# Interface variants of a minibinder against a DUF5133 protein

The target is a DUF5133 domain-containing protein from Streptomycetaceae, possibly one domain of a longer chain. Its site combines the N-terminal segment with a helical face and the loop that follows.

Target sequence: MLIAHPDVLRELVDRYTTLQARAGSGEPGPELRRRLEDTAYTLCVSTGTRTVDRALAEARRRLASAPGPAGPAVPDALSGTAAAAG

Starting minibinder, 93 residues: SLSPKEEKEAFEILKRILNAKSVEEVAKIFNSLSPEEQLQVFYVLFMGLLTGELKKYVKTEQAYKNRGKLNELLLSKFGEEGDQSYWKKMANQ

The two are predicted to dock like this:
């Protein structure tokens, strides 16, 4: 499976998180639901995973293990802590 | 790392897959591709998702089913730990 550059993974995670927040506690409308589904699909494709929860975990793991100039900002916070507490 | 020609050809294949009449046809088209073509389709799928270009080809319920089937095929082929090296090859080109 194609493994995205860390900057792309970060953008996808941010996009998904933003769309989830827009959905809030209610049912998203058809357009927002499709954007959520499309972003989740993209995360799954780019991480080689079957579900968005696993895609997010994998993306955050890769971001935490990328020692480039920017580096992971908060590895413990990204690697499976309350970020997914929904 | 794909040439413009390869990218265009792979995207035409992707469009054929999304326009298939059934998920069985998706599998037939995908399995007719060489491993290199399968990887190229994976690449253009990802880029099309990021750029939003894919939206115009995934509008019907069948197209959404076809997209889902395509990801299942890609995961079956390239999603195992052993196949993770393909992204590394593409990144080095």
């Amino acid at each position: 499976m194609l493994i995205a550059h860390p900057d792309v993974l970060r953008e996808l995670v941010d996009r998904y998180t933003t769309l989830q927040a827009r959905a809030g506690s209610g049912e998203p409308g058809p357009e927002l639901r499709r954007r959520l589904e499309d972003t989740a699909y993209t995360l799954c494709v780019s991480t080689g995973t079957r579900t968005v929860d696993r895609a997010l975990a994998e993306a955050r793991r890769r971001l935490a293990s990328a020692p480039g100039p920017a580096g992971p900002a908060v590895p413990d916070a990204l690697s499976g802590t309350a970020a997914a507490a929904g | 790392s794909l040439s413009p020609k390869e990218e265009k050809e792979a995207f035409e294949i992707l469009k054929r897959i999304l326009n298939a009449k059934s998920v069985e046809e998706v599998a037939k088209i995908f399995n007719s591709l060489s491993p290199e073509e399968q990887l190229q389709v994976f690449y253009v799928l990802f880029m099309g998702l990021l750029t939003g270009e894919l939206k115009k080809y995934v509008k019907t319920e069948q197209a959404y089913k076809n997209r889902g089937k395509l990801n299942e095929l890609l995961l079956s082929k390239f999603g195992e730990e052993g196949d993770q090296s393909y992204w590394k090859k593409m990144a080095n080109q």

All structures and outcomes here are computed rather than measured, and real binding may differ. Each variant is built on and compared with the template, the best design so far.

## R67Y

Binder R67, in helix 5, forms a salt bridge with target D38 and meets target Y41 through packing and a backbone hydrogen bond. With R67Y, the binder is predicted to hold the target far less firmly. No reliable pose emerges, probably because tyrosine cannot supply the charge pair.

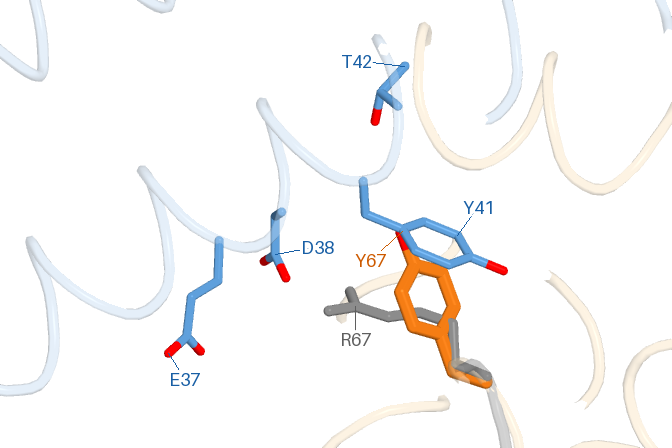
R67Y, laid onto the template's pose near target E37, D38, Y41 and T42, with the old side chain gray, the new one orange and target residues blue. Only one of the repeated predictions is pictured each time, with dashes for its possible hydrogen bonds; a bond that most other predictions lack is treated as absent in the text.

## R67P

Proline replaces the same arginine beside target D38 and Y41. For predicted binding, R67P is very harmful. The binder's placement becomes uncertain; besides removing the charge, proline may distort helix 5.

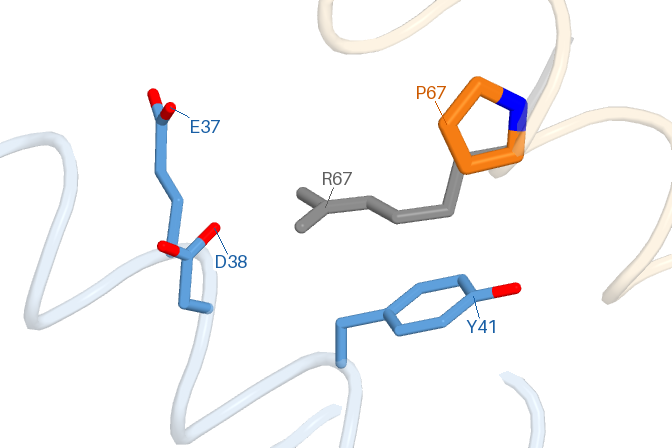
R67P, laid onto the template's pose near target E37, D38 and Y41.

## W87I

Binder W87, in helix 6, rests against target I3. Predicted affinity after W87I is about unchanged. The pose shifts and isoleucine only grazes target G48, suggesting that the large ring is dispensable in this template. The edit is not kept.

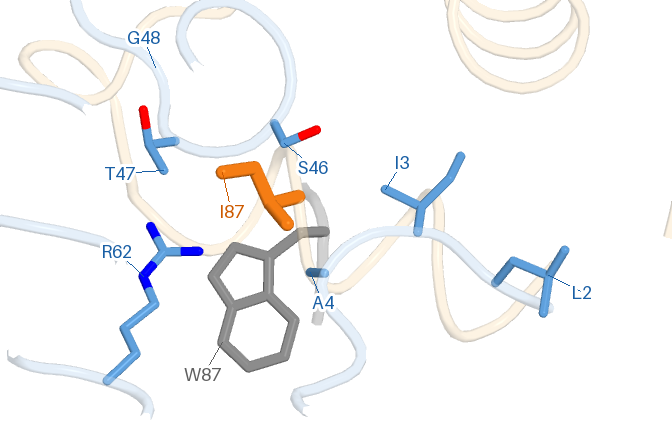
W87I with target L2, I3, A4 and S46 to G48.

## L49R

Binder L49, in helix 3, lies against target Y41, T42 and V45. With L49R, the modelled hold on the target is far weaker. No dependable pose remains, plausibly because a long, charged side chain fits this largely nonpolar patch poorly.

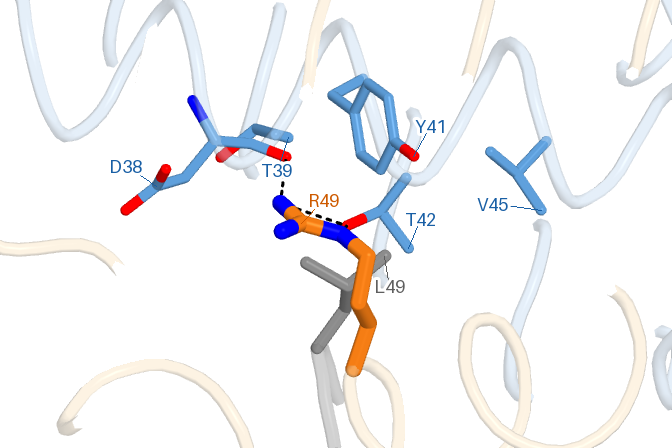
L49R with target D38, T39, Y41, T42 and V45.

## R67V

Valine replaces binder R67, the partner of target D38 and Y41. For computed binding, R67V is strongly detrimental. The complex is poorly defined, as might be expected when a short, neutral side chain replaces half of a salt bridge.

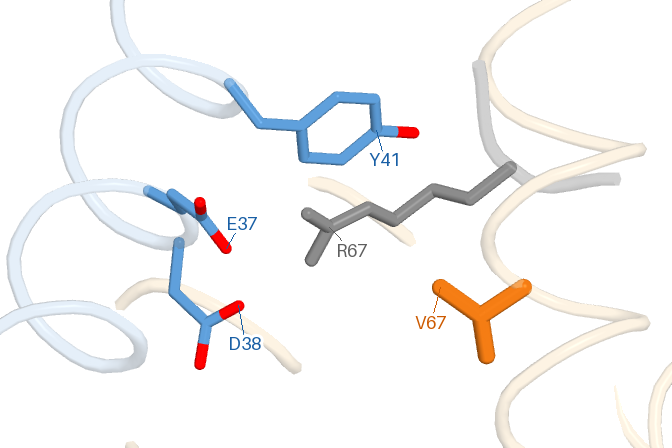
R67V with target E37, D38 and Y41.

## L75R

Binder L75, in helix 5, covers target loop residues G48, T49 and R50. Expected affinity after L75R is greatly reduced. The binder finds no convincing placement, perhaps because arginine disrupts the packing and repels target R50.

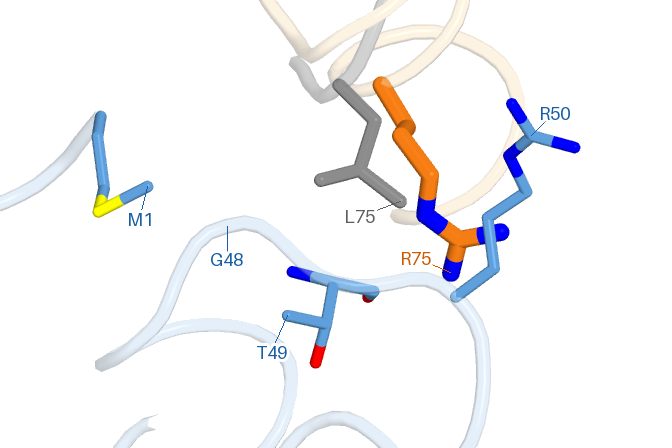
L75R with target M1, G48, T49 and R50.

## R67L

Leucine takes the place of binder R67 opposite target D38 and Y41. With R67L, the binder is predicted to grip much less firmly, and its pose is unresolved. Leucine suits helices well, so lost charge and reach are likelier causes than helix damage.

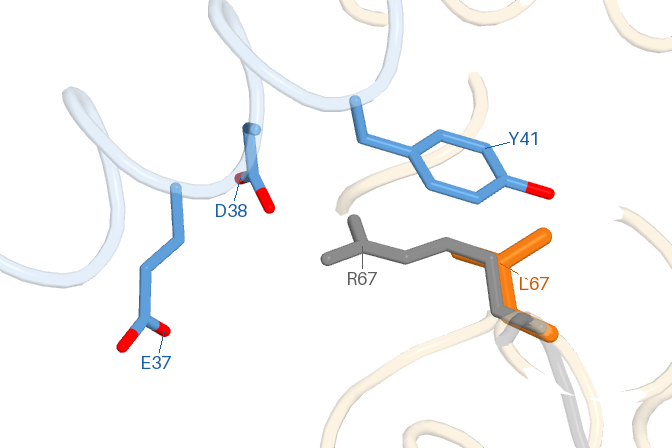
R67L, laid onto the template's pose near target E37, D38 and Y41.

## F42W and L45V

In helix 3, binder F42 contacts target V45, while binder L45 contacts target Y41 and V45. For predicted binding, F42W and L45V together are harmful. The pose is uncertain, and this variant alone cannot separate added bulk at one position from shortening at the other.

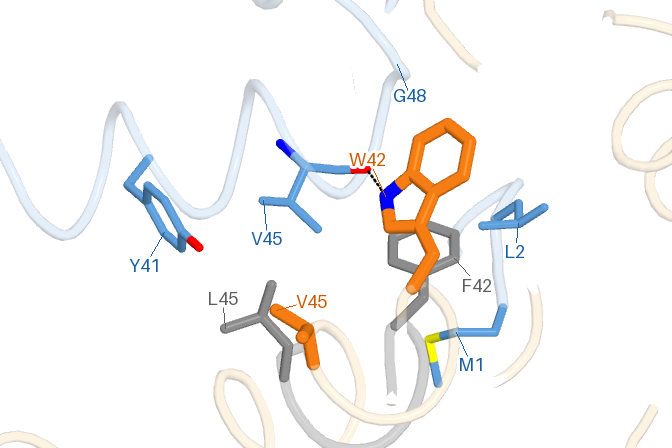
F42W and L45V with target M1, L2, Y41, V45 and G48.

## D83N

Binder D83, in helix 6, has no lasting contact with the target. Computed affinity after D83N is essentially unchanged, and the edit is not kept. In a shifted pose, asparagine brushes target G48, binder L50 gains target L78, and binder L45 leaves target Y41. Removing the charge alone appears to offer little.

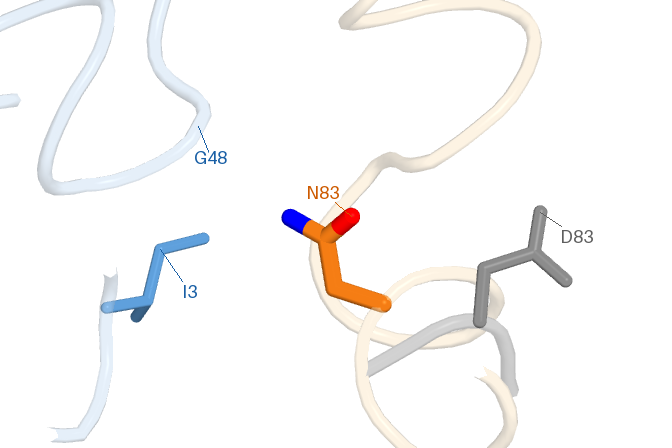
D83N near target I3 and G48, with the old binder laid onto the new pose.

## F42W

Binder F42, which contacts target V45, now changes alone. With F42W, the binder is predicted to hold about as firmly, and the template stays. Tryptophan lies against target I3, while binder Y43 loses target L2. This tolerance suggests that the paired variant suffers from L45V or from the combination.

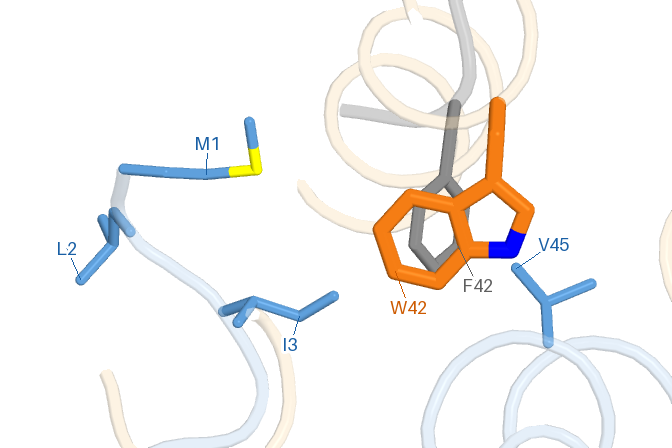
F42W with target M1, L2, I3 and V45.

## E72K

Binder E72, in helix 5, makes only glancing contact with target R50. For modelled binding, E72K is harmful. No trustworthy pose results; the charge reversal may turn attraction to that arginine into repulsion.

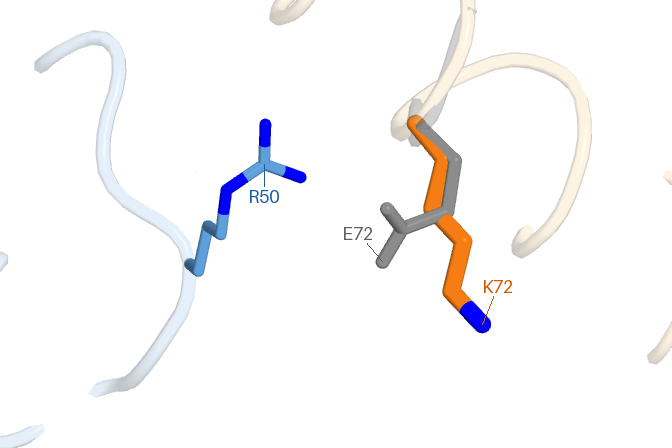
E72K, laid onto the template's pose near target R50.

## S76D

Binder S76, also in helix 5, has no consistent target partner. Predicted affinity after S76D is improved. Aspartate forms a salt bridge with target R50 and the pose shifts, separating binder Y43 from target L2 and binder L45 from target Y41. The charge pair seems to outweigh those losses, and S76D enters the template.

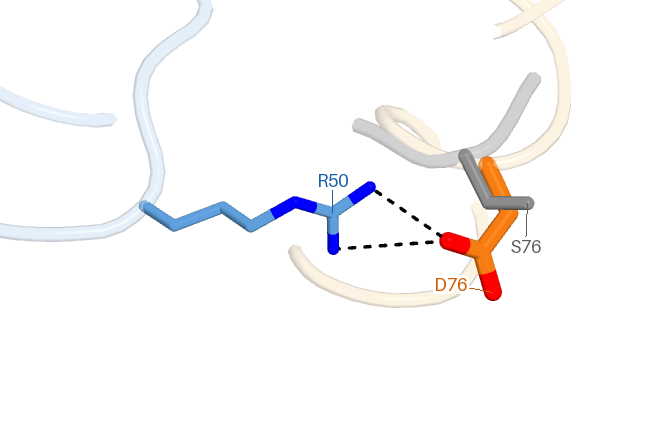
S76D with target R50.

## R67M

In the updated template, binder R67 still engages target D38 and Y41. With R67M, the expected hold is far weaker, and no pose is well supported. Methionine is long and flexible but neutral, like every other replacement tried here, which points to the positive charge as the likely requirement.

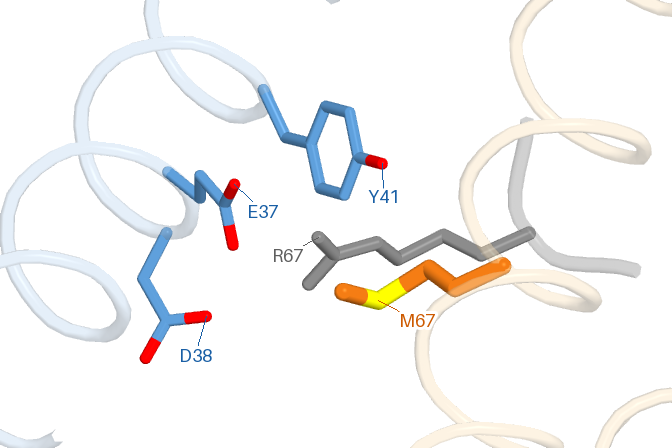
R67M with target E37, D38 and Y41.

## Y64V

Binder Y64, in helix 5, lies along target R34 and hydrogen-bonds to it. For predicted binding, Y64V is very damaging. The arrangement of the complex becomes doubtful, presumably because valine lacks the ring's reach and broad surface.

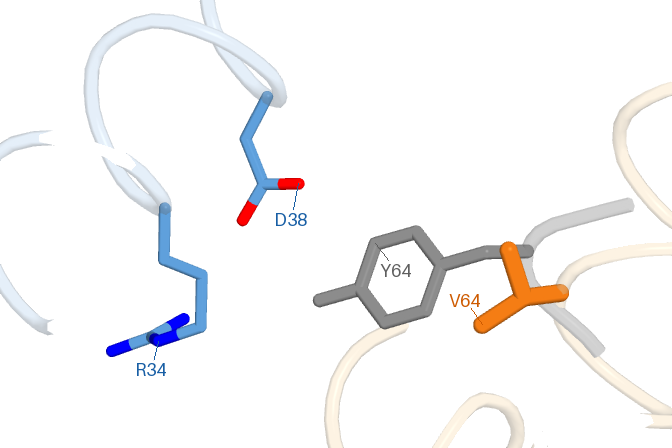
Y64V with target R34 and D38.

## N71F

Binder N71, in helix 5, touches target Y41 and hydrogen-bonds to the backbone of target T49. Modelled affinity after N71F is improved. The ring settles against target Y41, C44, V45 and T49, while binder L45 loosens from target V45 and binder Y64 loses its hydrogen bond to target R34. Broader nonpolar burial probably more than repays the lost interactions. N71F joins S76D in the template.

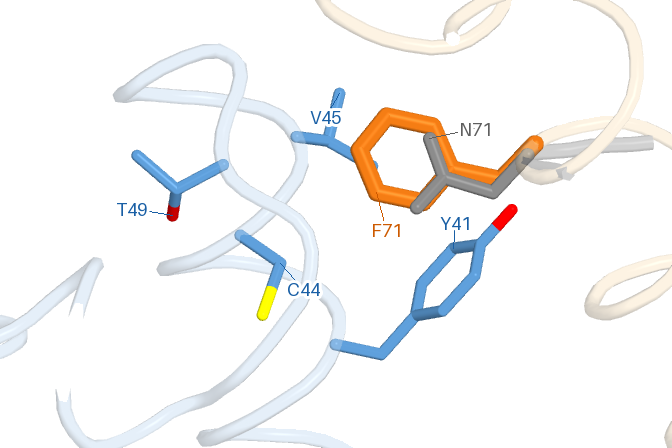
N71F near target Y41, C44, V45 and T49, with the old binder laid onto the new pose.

## L45I

Binder L45 now only skims target Y41 and V45. With L45I, the binder is predicted to hold the target far less firmly. Isoleucine does contact target Y41, so the contacts do not explain the drop. Branching near the backbone, shared with the earlier valine, may fit poorly in helix 3.

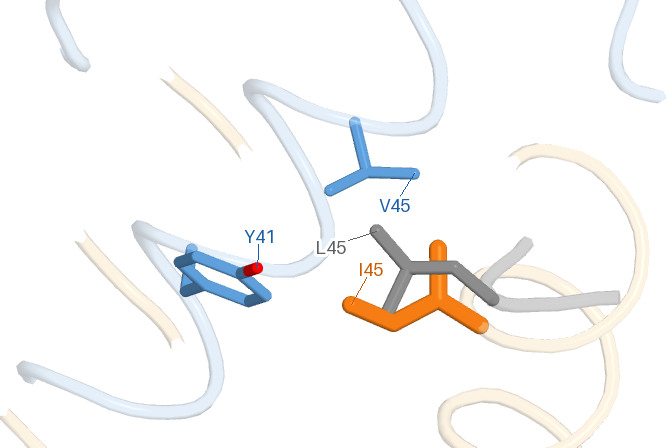
L45I with target Y41 and V45.

## D83I

Binder D83 still lacks a stable target contact. For computed binding, D83I is beneficial. Isoleucine rests on target G48, and in the shifted pose binder E80 meets target T49 and hydrogen-bonds to the backbone of target R50. Binder F42 trades target L2 for target V45, binder F46 also leaves target L2, and binder L75 leaves target G48.

Since asparagine makes little difference on the earlier template, nonpolar surface probably matters more than charge removal. D83I is carried forward.

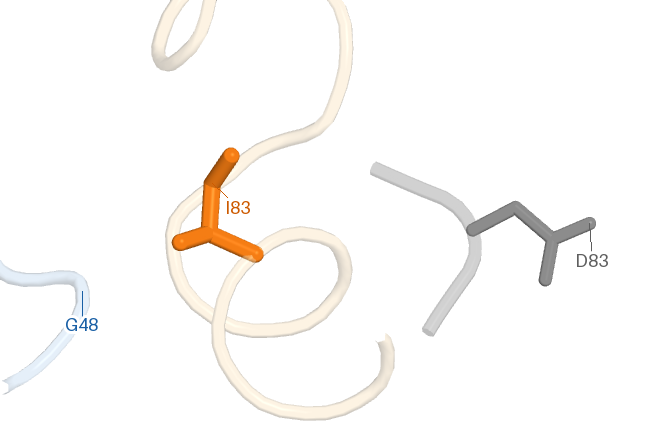
D83I near target G48, with the old binder laid onto the new pose.

## Q84S

Binder Q84, in helix 6, touches target G48 and hydrogen-bonds to the backbone of target T47 and G48. Predicted affinity after Q84S is reduced. Serine keeps no regular contact, apparently being too short to reach the loop.

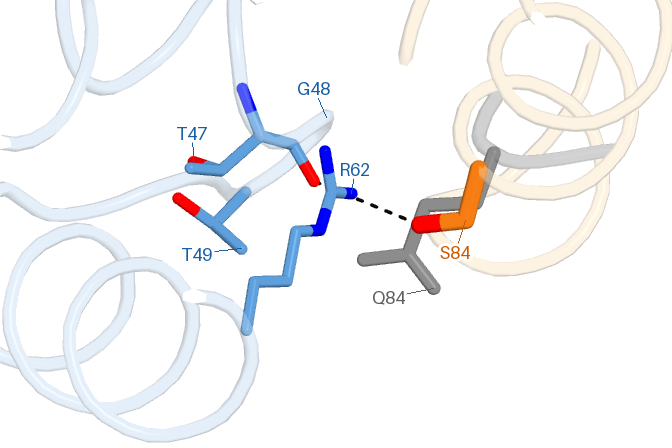
Q84S with target T47, G48, T49 and R62.

## F42L and F46N

In helix 3, binder F42 contacts target V45, and binder F46 covers target I3, A4, V45 and S46. With F42L and F46N, the binder is predicted to hold the target more firmly. Leucine only grazes target V45, while asparagine retains target I3 and V45 and hydrogen-bonds to target S46. Binder L45 regains target V45, and binder M47 reaches target I3.

The hydrogen bond and closer seating of smaller side chains may both help, but neither edit is tested alone. Both are kept.

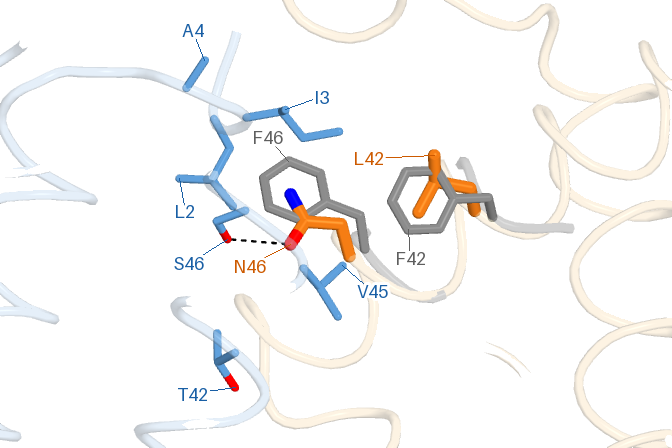
F42L and F46N with target L2, I3, A4, T42, V45 and S46.

## S76D, N71F, D83I, F42L and F46N combined

The best design carries these five edits. Its predicted binding is far better than that of the starting design, and its interface is modelled with confidence.

Final sequence: SLSPKEEKEAFEILKRILNAKSVEEVAKIFNSLSPEEQLQVLYVLNMGLLTGELKKYVKTEQAYKNRGKLFELLLDKFGEEGIQSYWKKMANQ

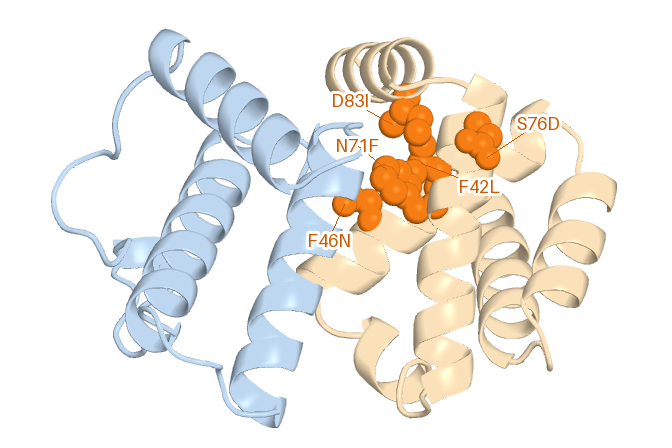
The final complex, with the target pale blue, the binder pale orange and side chains that differ from the start as orange spheres.

The predictions favor a nonpolar center over target Y41 and V45, supplied by leucines at binder positions 45 and 49 and phenylalanine at 71. Complementary charges flank it: binder R67 pairs with target D38, and binder D76 with target R50. Binder Y64 adds an aromatic surface against target R34.

Along the target's T47 to R50 loop, they favor nonpolar binder L75 and I83, with binder Q84 long enough to hydrogen-bond to the backbone. Near target I3 and S46, binder L42 and N46 are preferred as a pair, while positions 42 and 87 each tolerate some change.

The predictions disfavor neutral residues at binder position 67, positive charge at 49, 72 or 75, shortened side chains at 64 or 84, and probably branching near the backbone at 45.